An arginine projects from a helix of the target, a PIN family toxin from a Chloroflexota toxin-antitoxin system, at the site this 65-residue minibinder occupied. Basic and hydrophobic side chains surround it, and across the site another helix presents a hydrophobic patch bordered by acidic residues.

Target sequence: MSDKLKAVFDTQIFLRALIKSASVNARITSLEFRNSFVLYISDAIEAEIVEVLNRPRIRSKFPQITDDLVAGTLSDLRQAQRVTVDVVEQVSRDPKDDMFLACAKAAEADYLVSADNDLLVLEQYGSTRIVDAVTFLDVLIRIQENRD

Starting binder: MSLKRQLLILKWRIEDLAQQVYIYYKLGDREKFRFYAEQLNEVIEAYFEVLEEYFNSDGDDDDEQ

A model of the two together, with the target as the first chain:
């Protein structure tokens, strides 16, 4: 049995965490739970995060997203485990979401955390459960309670 | 799942949905704005239904005073 949960996050989780620091998305990306799970990413996911957080319309509409906060997010992502994705299956209704499923499969992730209904409707992909941020926060809190 | 835990989860869903409503309002996406606003209303109703159930049943379990 693995010692820590393995999770993959949808790009929107990081975006929403920066838009509001007192949010569920900010909590699951914070140091509060860093010892409770291992975040997995691929090169494709990291590229998507960089693109979205620097998209001009996003930055103009949400000026609280600063260069410093973006740099901090990318610095934190260097602690994530990287996986190489060789094959991307066409599973979801949105081909862009298939990269998250491929990363979750390559990582053998327990959870894929997403705000996207096209992913959430799948409920599961192999052994990976697909959940929203609220459900994942509840899982993390339960893990910490069991370790007390 | 306890009623206290259900209320906490519903509170988190209200907060998350309110953020999504705000985001899509700012982005001018009327379709997603309306979608998440409708979802928010549904979760608010669920929260108050569970809250009423909690007050009606909690008096039996937590009456230590």
């Amino acid at each position: 049995m693995s010692d820590k949960l393995k999770a993959v996050f949808d790009t929107q989780i990081f975006l929403r965490a920066l838009i509001k620091s007192a949010s569920v998305n900010a909590r699951i990306t914070s140091l509060e739970f860093r010892n409770s799970f291992v975040l997995y990413i691929s090169d494709a996911i990291e590229a998507e995060i960089v693109e979205v957080l620097n998209r001009p319309r996003i930055r103009s509409k949400f000026p609280q997203i600063t260069d410093d906060l973006v740099a901090g997010t990318l610095s934190d992502l260097r602690q994530a485990q990287r996986v190489t994705v060789d094959v991307v299956e066409q599973v979801s209704r949105d081909p862009k979401d298939d990269m998250f499923l491929a990363c979750a499969k390559a990582a053998e992730a327990d959870y894929l955390v997403s705000a996207d209904n096209d992913l959430l409707v799948l409920e599961q992909y192999g052994s990976t459960r697909i959940v929203d941020a609220v459900t994942f926060l509840d899982v993390l809190i339960r893990i910490q309670e069991n370790r007390d | 799942m306890s009623l206290k835990r259900q209320l906490l989860i519903l509170k988190w869903r209200i907060e998350d949905l309110a953020q999504q409503v705000y985001i899509y309002y700012k982005l001018g996406d009327r379709e997603k704005f309306r979608f998440y606003a409708e979802q928010l209303n549904e979760v608010i109703e669920a929260y108050f239904e569970v809250l009423e159930e909690y007050f009606n049943s909690d008096g039996d379990d937590d009456d230590e005073q």

The structures and all changes in binding described here were predicted by computation, not measured.

The binder engaged the target through its first helix. At one end, W12 lay against target V24, V134, L137 and I141, while binder R5 and R13 formed salt bridges with target D138 and D132, respectively. Midway, binder D16 hydrogen-bonded to target N25. Further along, binder Q19, Q20, I23 and Y24 gathered around that arginine, R16, and binder K26 and L27 reached target F62. Each variant was made from the best design so far, the incumbent, and its mutations were kept only if they improved on it.

R13H+I23F left predicted binding unchanged. Binder H13 still touched target V134 but lost the arginine's salt bridge to D132 and hydrogen bond to T135. Binder F23 kept target I19 and F62 and exchanged R16 for L15 and I58. Both mutations may have been neutral, or one may have offset the other.

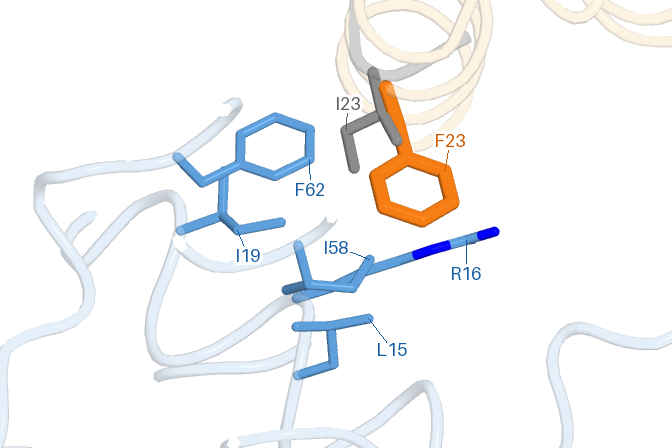
I23F, with the old side chain in gray, the new one in orange, and target L15, R16, I19, I58 and F62 in blue. Each close-up shows one of several predicted models, with close polar atoms joined by dashes; the description keeps to bonds found in a majority of the models.

D16K sharply reduced predicted binding. The aspartate had hydrogen-bonded to target N25, whereas the lysine variant could not be placed reliably on the target. A long cation is presumably a poor substitute for a short hydrogen-bond acceptor here.

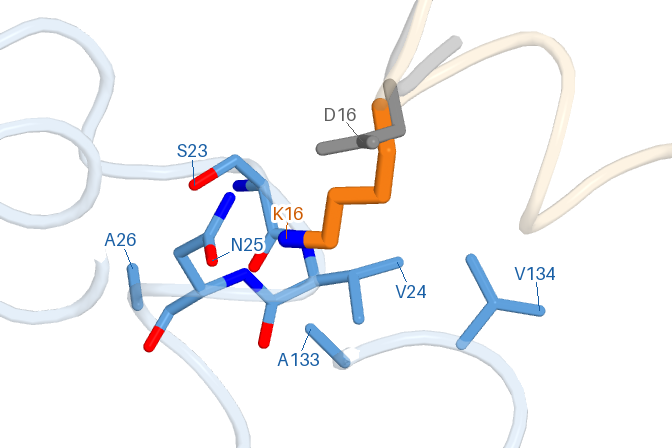
D16K, laid onto the earlier design's pose, with target S23, V24, N25, A26, A133 and V134.

With I9V+Y24F, predicted binding stayed about the same. Either side chain at binder position 9 only grazed target V134 and D138. Removing the hydroxyl of binder Y24 cost its hydrogen bond to target R16, which suggests that bond was dispensable.

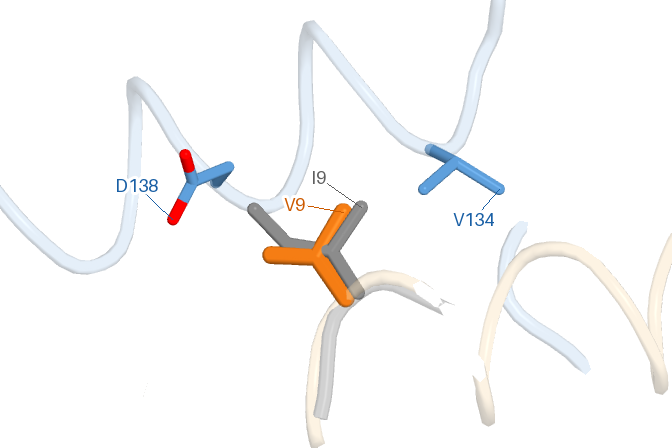
I9V beside target V134 and D138.

W12F made no appreciable difference to predicted binding. The smaller ring covered the same target residues, V24, V134, L137 and I141, and binder D16 gained contact with V134. The patch apparently accepted either aromatic group.

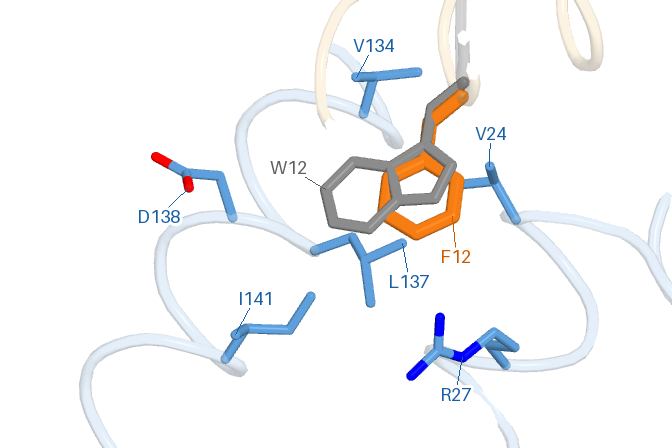
W12F with target V24, R27, V134, L137, D138 and I141.

Q19D improved predicted binding and became the incumbent. The glutamine had hydrogen-bonded to the backbone of target R16. The aspartate instead rested against target K20, as binder Y22 now did too. A negative charge plausibly suits this basic neighborhood, although no salt bridge to K20 appeared in this structure.

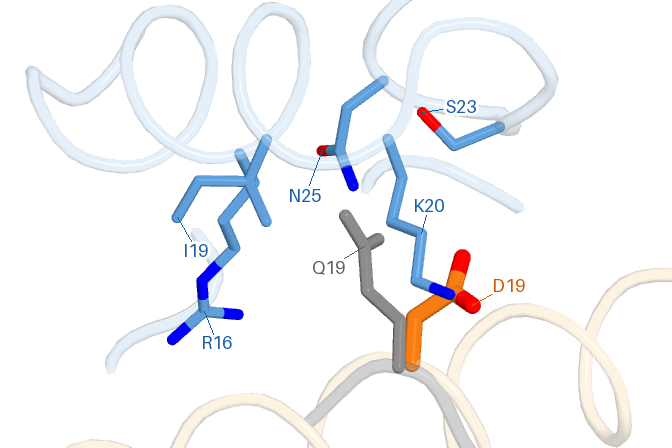
Q19D with target R16, I19, K20, S23 and N25.

Predicted binding was unchanged by Q65I. This is the binder's C-terminal residue, and neither side chain held a lasting contact with the target.

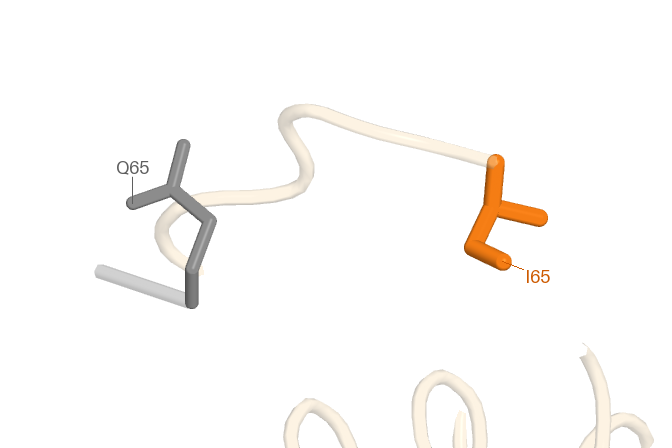
Q65I, with the old binder laid onto the new pose and no target residue near enough to draw.

W12R reduced predicted binding. The arginine retained target V134 and L137 but lost the tryptophan's contacts with V24, D138 and I141, and it brought a positive charge near target R27. A new contact between binder L27 and target I58 did not compensate. Since phenylalanine had been tolerated, poorer hydrophobic coverage and charge repulsion are the likely causes.

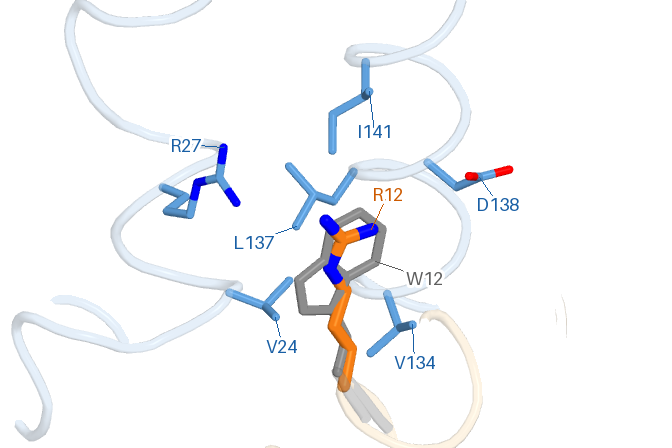
W12R with target V24, R27, V134, L137, D138 and I141.

I9D+R13H brought a large reduction in predicted binding. Binder I9 had been resting on target D138, whereas D9 only brushed target V134. Binder H13 again lacked the bonds to target D132 and T135, though binder D19 gained a salt bridge to target K20. R13H had been tolerated alongside I23F, so suspicion falls on placing an aspartate near acidic D138, perhaps compounded by losing the arginine's charge. Neither mutation was tested alone.

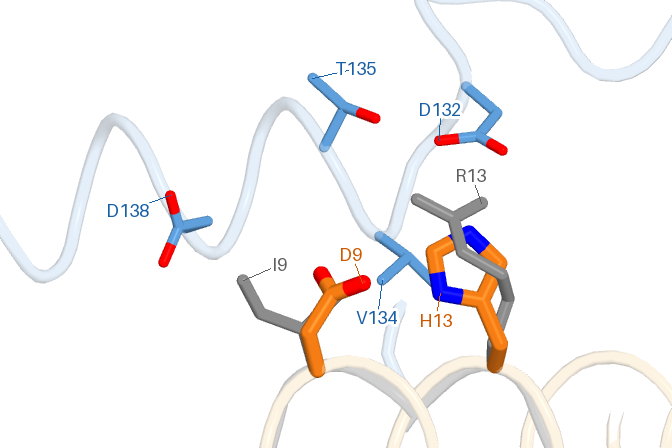
I9D and R13H with target D132, V134, T135 and D138.

D19H+Y36L left predicted binding level with the incumbent's. Binder H19 touched target I19 and K20 and restored the hydrogen bond to the R16 backbone, while binder Y22 lost contact with K20. On the binder's second helix, L36 gave up the tyrosine's glancing contact with target A115. A negative charge thus seems not to be essential at binder position 19, where contact with K20 was what aspartate and histidine shared.

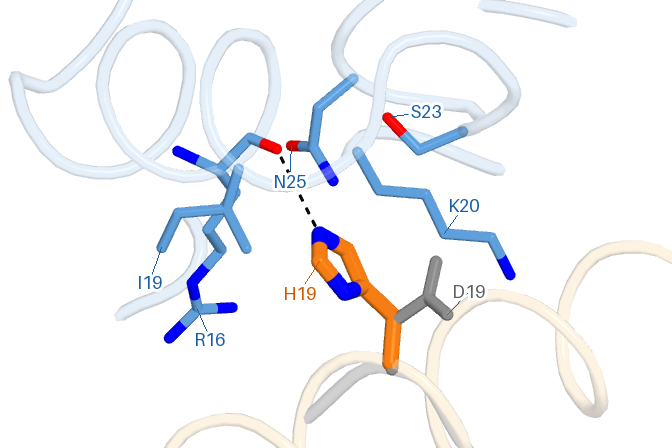
D19H with target R16, I19, K20, S23 and N25.

Predicted binding was reduced by D16E+F35I. Binder E16 kept the hydrogen bond to target N25 and added a salt bridge to target R16, but no longer touched V134. Binder I35 lost the phenylalanine's marginal contact with target N117. The longer acid may have fitted less well, or F35I may have disturbed the binder's own packing; the pair does not separate these possibilities.

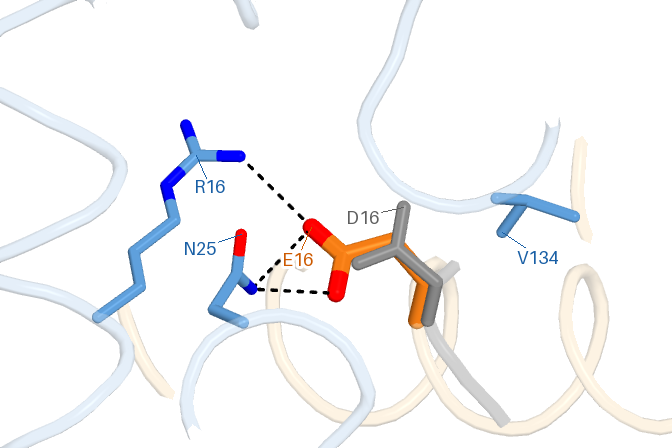
D16E with target R16, N25 and V134.

I9V on its own left predicted binding unchanged. Valine lay against target D138 just as isoleucine had, so the extra carbon seemed to contribute little.

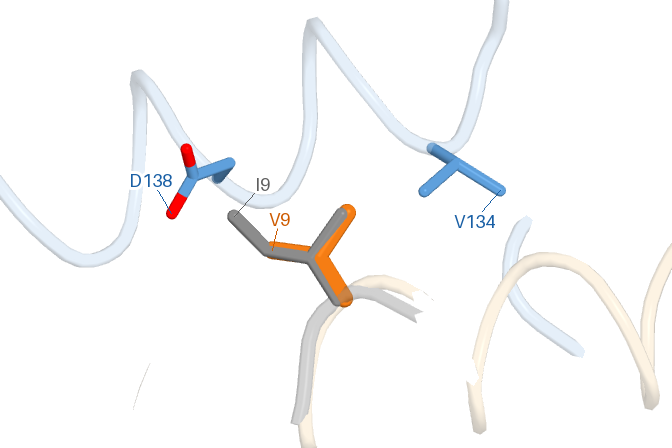
I9V with target V134 and D138.

Q65V had no evident effect on predicted binding. Like the glutamine, the valine at the binder's tip found no stable partner on the target.

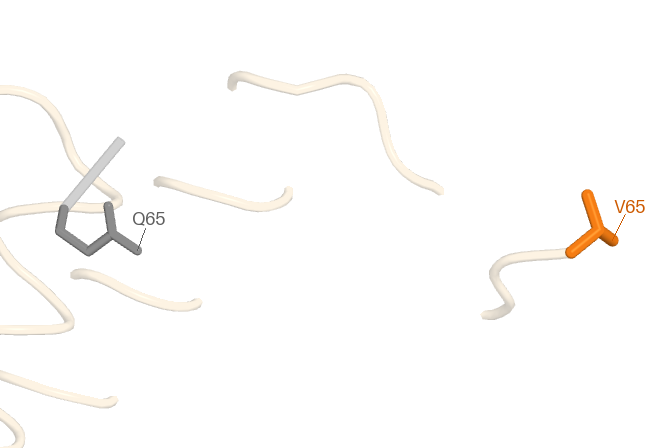
Q65V, with the old binder superposed on the new pose and no target residue within drawing range.

With Q65F, predicted binding also held steady. Even an aromatic ring did not draw the binder's terminus into persistent contact.

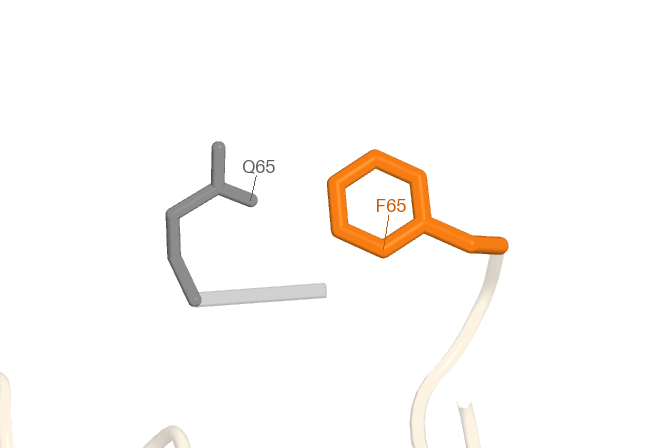
Q65F, with the old binder overlaid on the new pose and no target residue close enough to show.

R5Y+I9R reduced predicted binding. At binder position 5, a hydrogen bond and packing replaced the salt bridge to target D138, and both the contact and the like-charge proximity with target R142 disappeared. Binder R9 lay against D138, as isoleucine had, without forming a salt bridge. Elsewhere, binder W12 lost contact with D138, and binder Y24 lost its hydrogen bond to target R16. The missing ion pair may have mattered, but either mutation could be responsible.

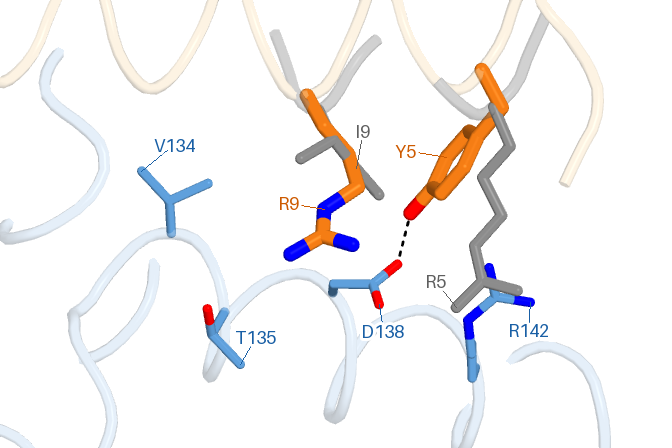
R5Y and I9R with target V134, T135, D138 and R142.

After K26Q+E64Q, predicted binding was about the same. Binder Q26 leaned on target F62 as the lysine had, suggesting that this contact needed no charge. Binder position 64, in the tail, made no sustained contact before or after.

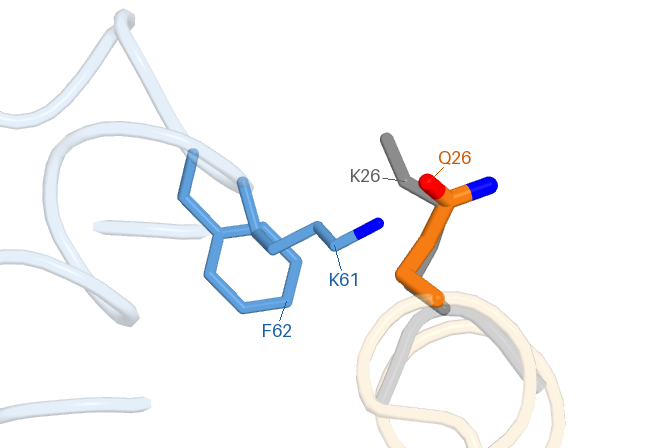
K26Q with target K61 and F62.

D16Y greatly reduced predicted binding. The tyrosine lay against target A133 and V134 but lost the hydrogen bond to N25. Target K20 gained a salt bridge with binder D19 and lost its contact with binder Y22. Taken with the lysine and glutamate variants, this suggests a preference for a short side chain that can both bond to N25 and sit against V134.

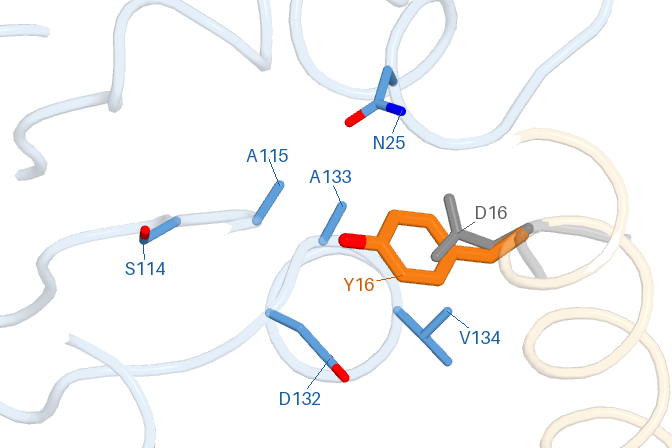
D16Y with target N25, S114, A115, D132, A133 and V134.

E64I did not shift predicted binding. Neither glutamate nor isoleucine at this position in the binder's tail engaged the target consistently.

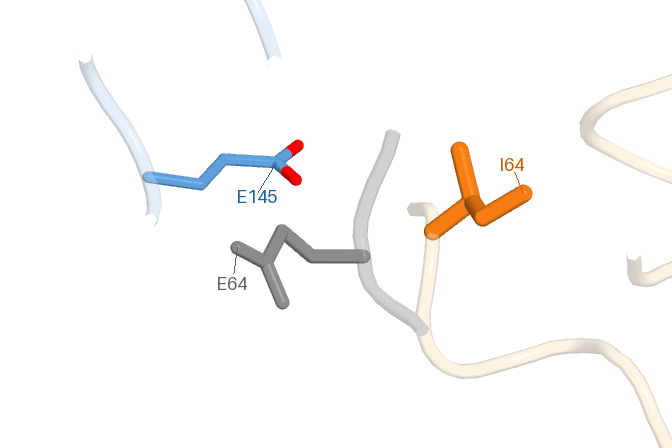
E64I with target E145.

L8R+Q20E improved predicted binding, and both mutations were kept. Binder L8 had made no regular contact, whereas R8 formed salt bridges with target D138 and E145. Binder E20 stayed against target R16 and turned the glutamine's hydrogen bond into a salt bridge. Binder Y22 also gained contacts with target I19 and F62. Better charge pairing at both ends of the interface probably explains the gain, though neither mutation can be credited individually.

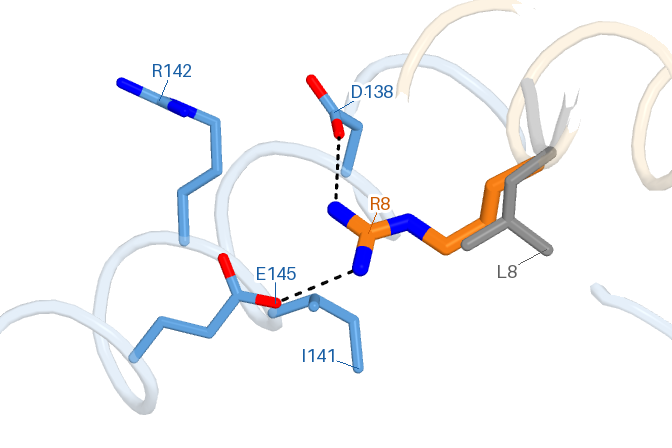
L8R with target D138, I141, R142 and E145.

That variant, carrying L8R+Q19D+Q20E relative to the start, was the best overall. Its predicted binding was greatly improved over the starting design's, and its interface was modelled with confidence.

Final binder: MSLKRQLRILKWRIEDLADEVYIYYKLGDREKFRFYAEQLNEVIEAYFEVLEEYFNSDGDDDDEQ

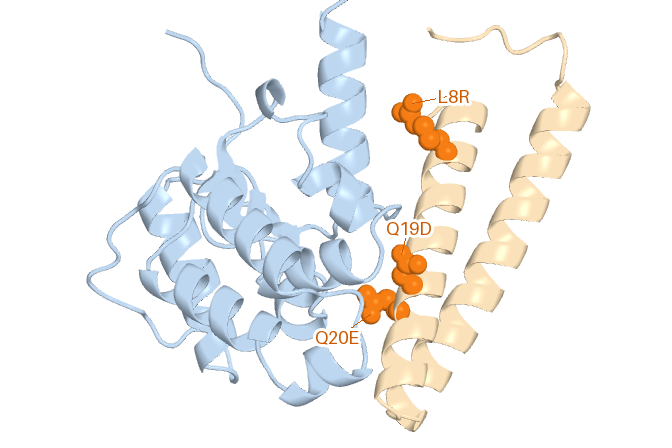
The whole final complex, with the target in pale blue, the binder in pale orange, and the side chains changed by L8R+Q19D+Q20E as orange spheres.

Taken together, the predictions favored a helix whose charges complemented the target's. At one end this meant arginines at binder positions 5, 8 and 13, facing the acidic group of target D132, D138 and E145, although R13 was replaced without cost in one pairing. At the other it meant binder D19 and E20 against target K20 and R16, with histidine also tolerated at binder position 19. They also favored an aromatic ring at binder position 12, over target V24, V134, L137 and I141, and aspartate at binder position 16 beside target N25. Binder Y22, I23 and L27 supplied nonpolar surface around target I19 and F62, and isoleucine or valine served equally at binder position 9.

The predictions argued against longer, bulkier or positive side chains at binder position 16 and against arginine at position 12. Less certainly, because the mutations came in pairs, they disfavored either charge at binder position 9 and the loss of R5. Changes at binder positions 64 and 65 made no difference to predicted binding; the gains all came from the helix that faced the target.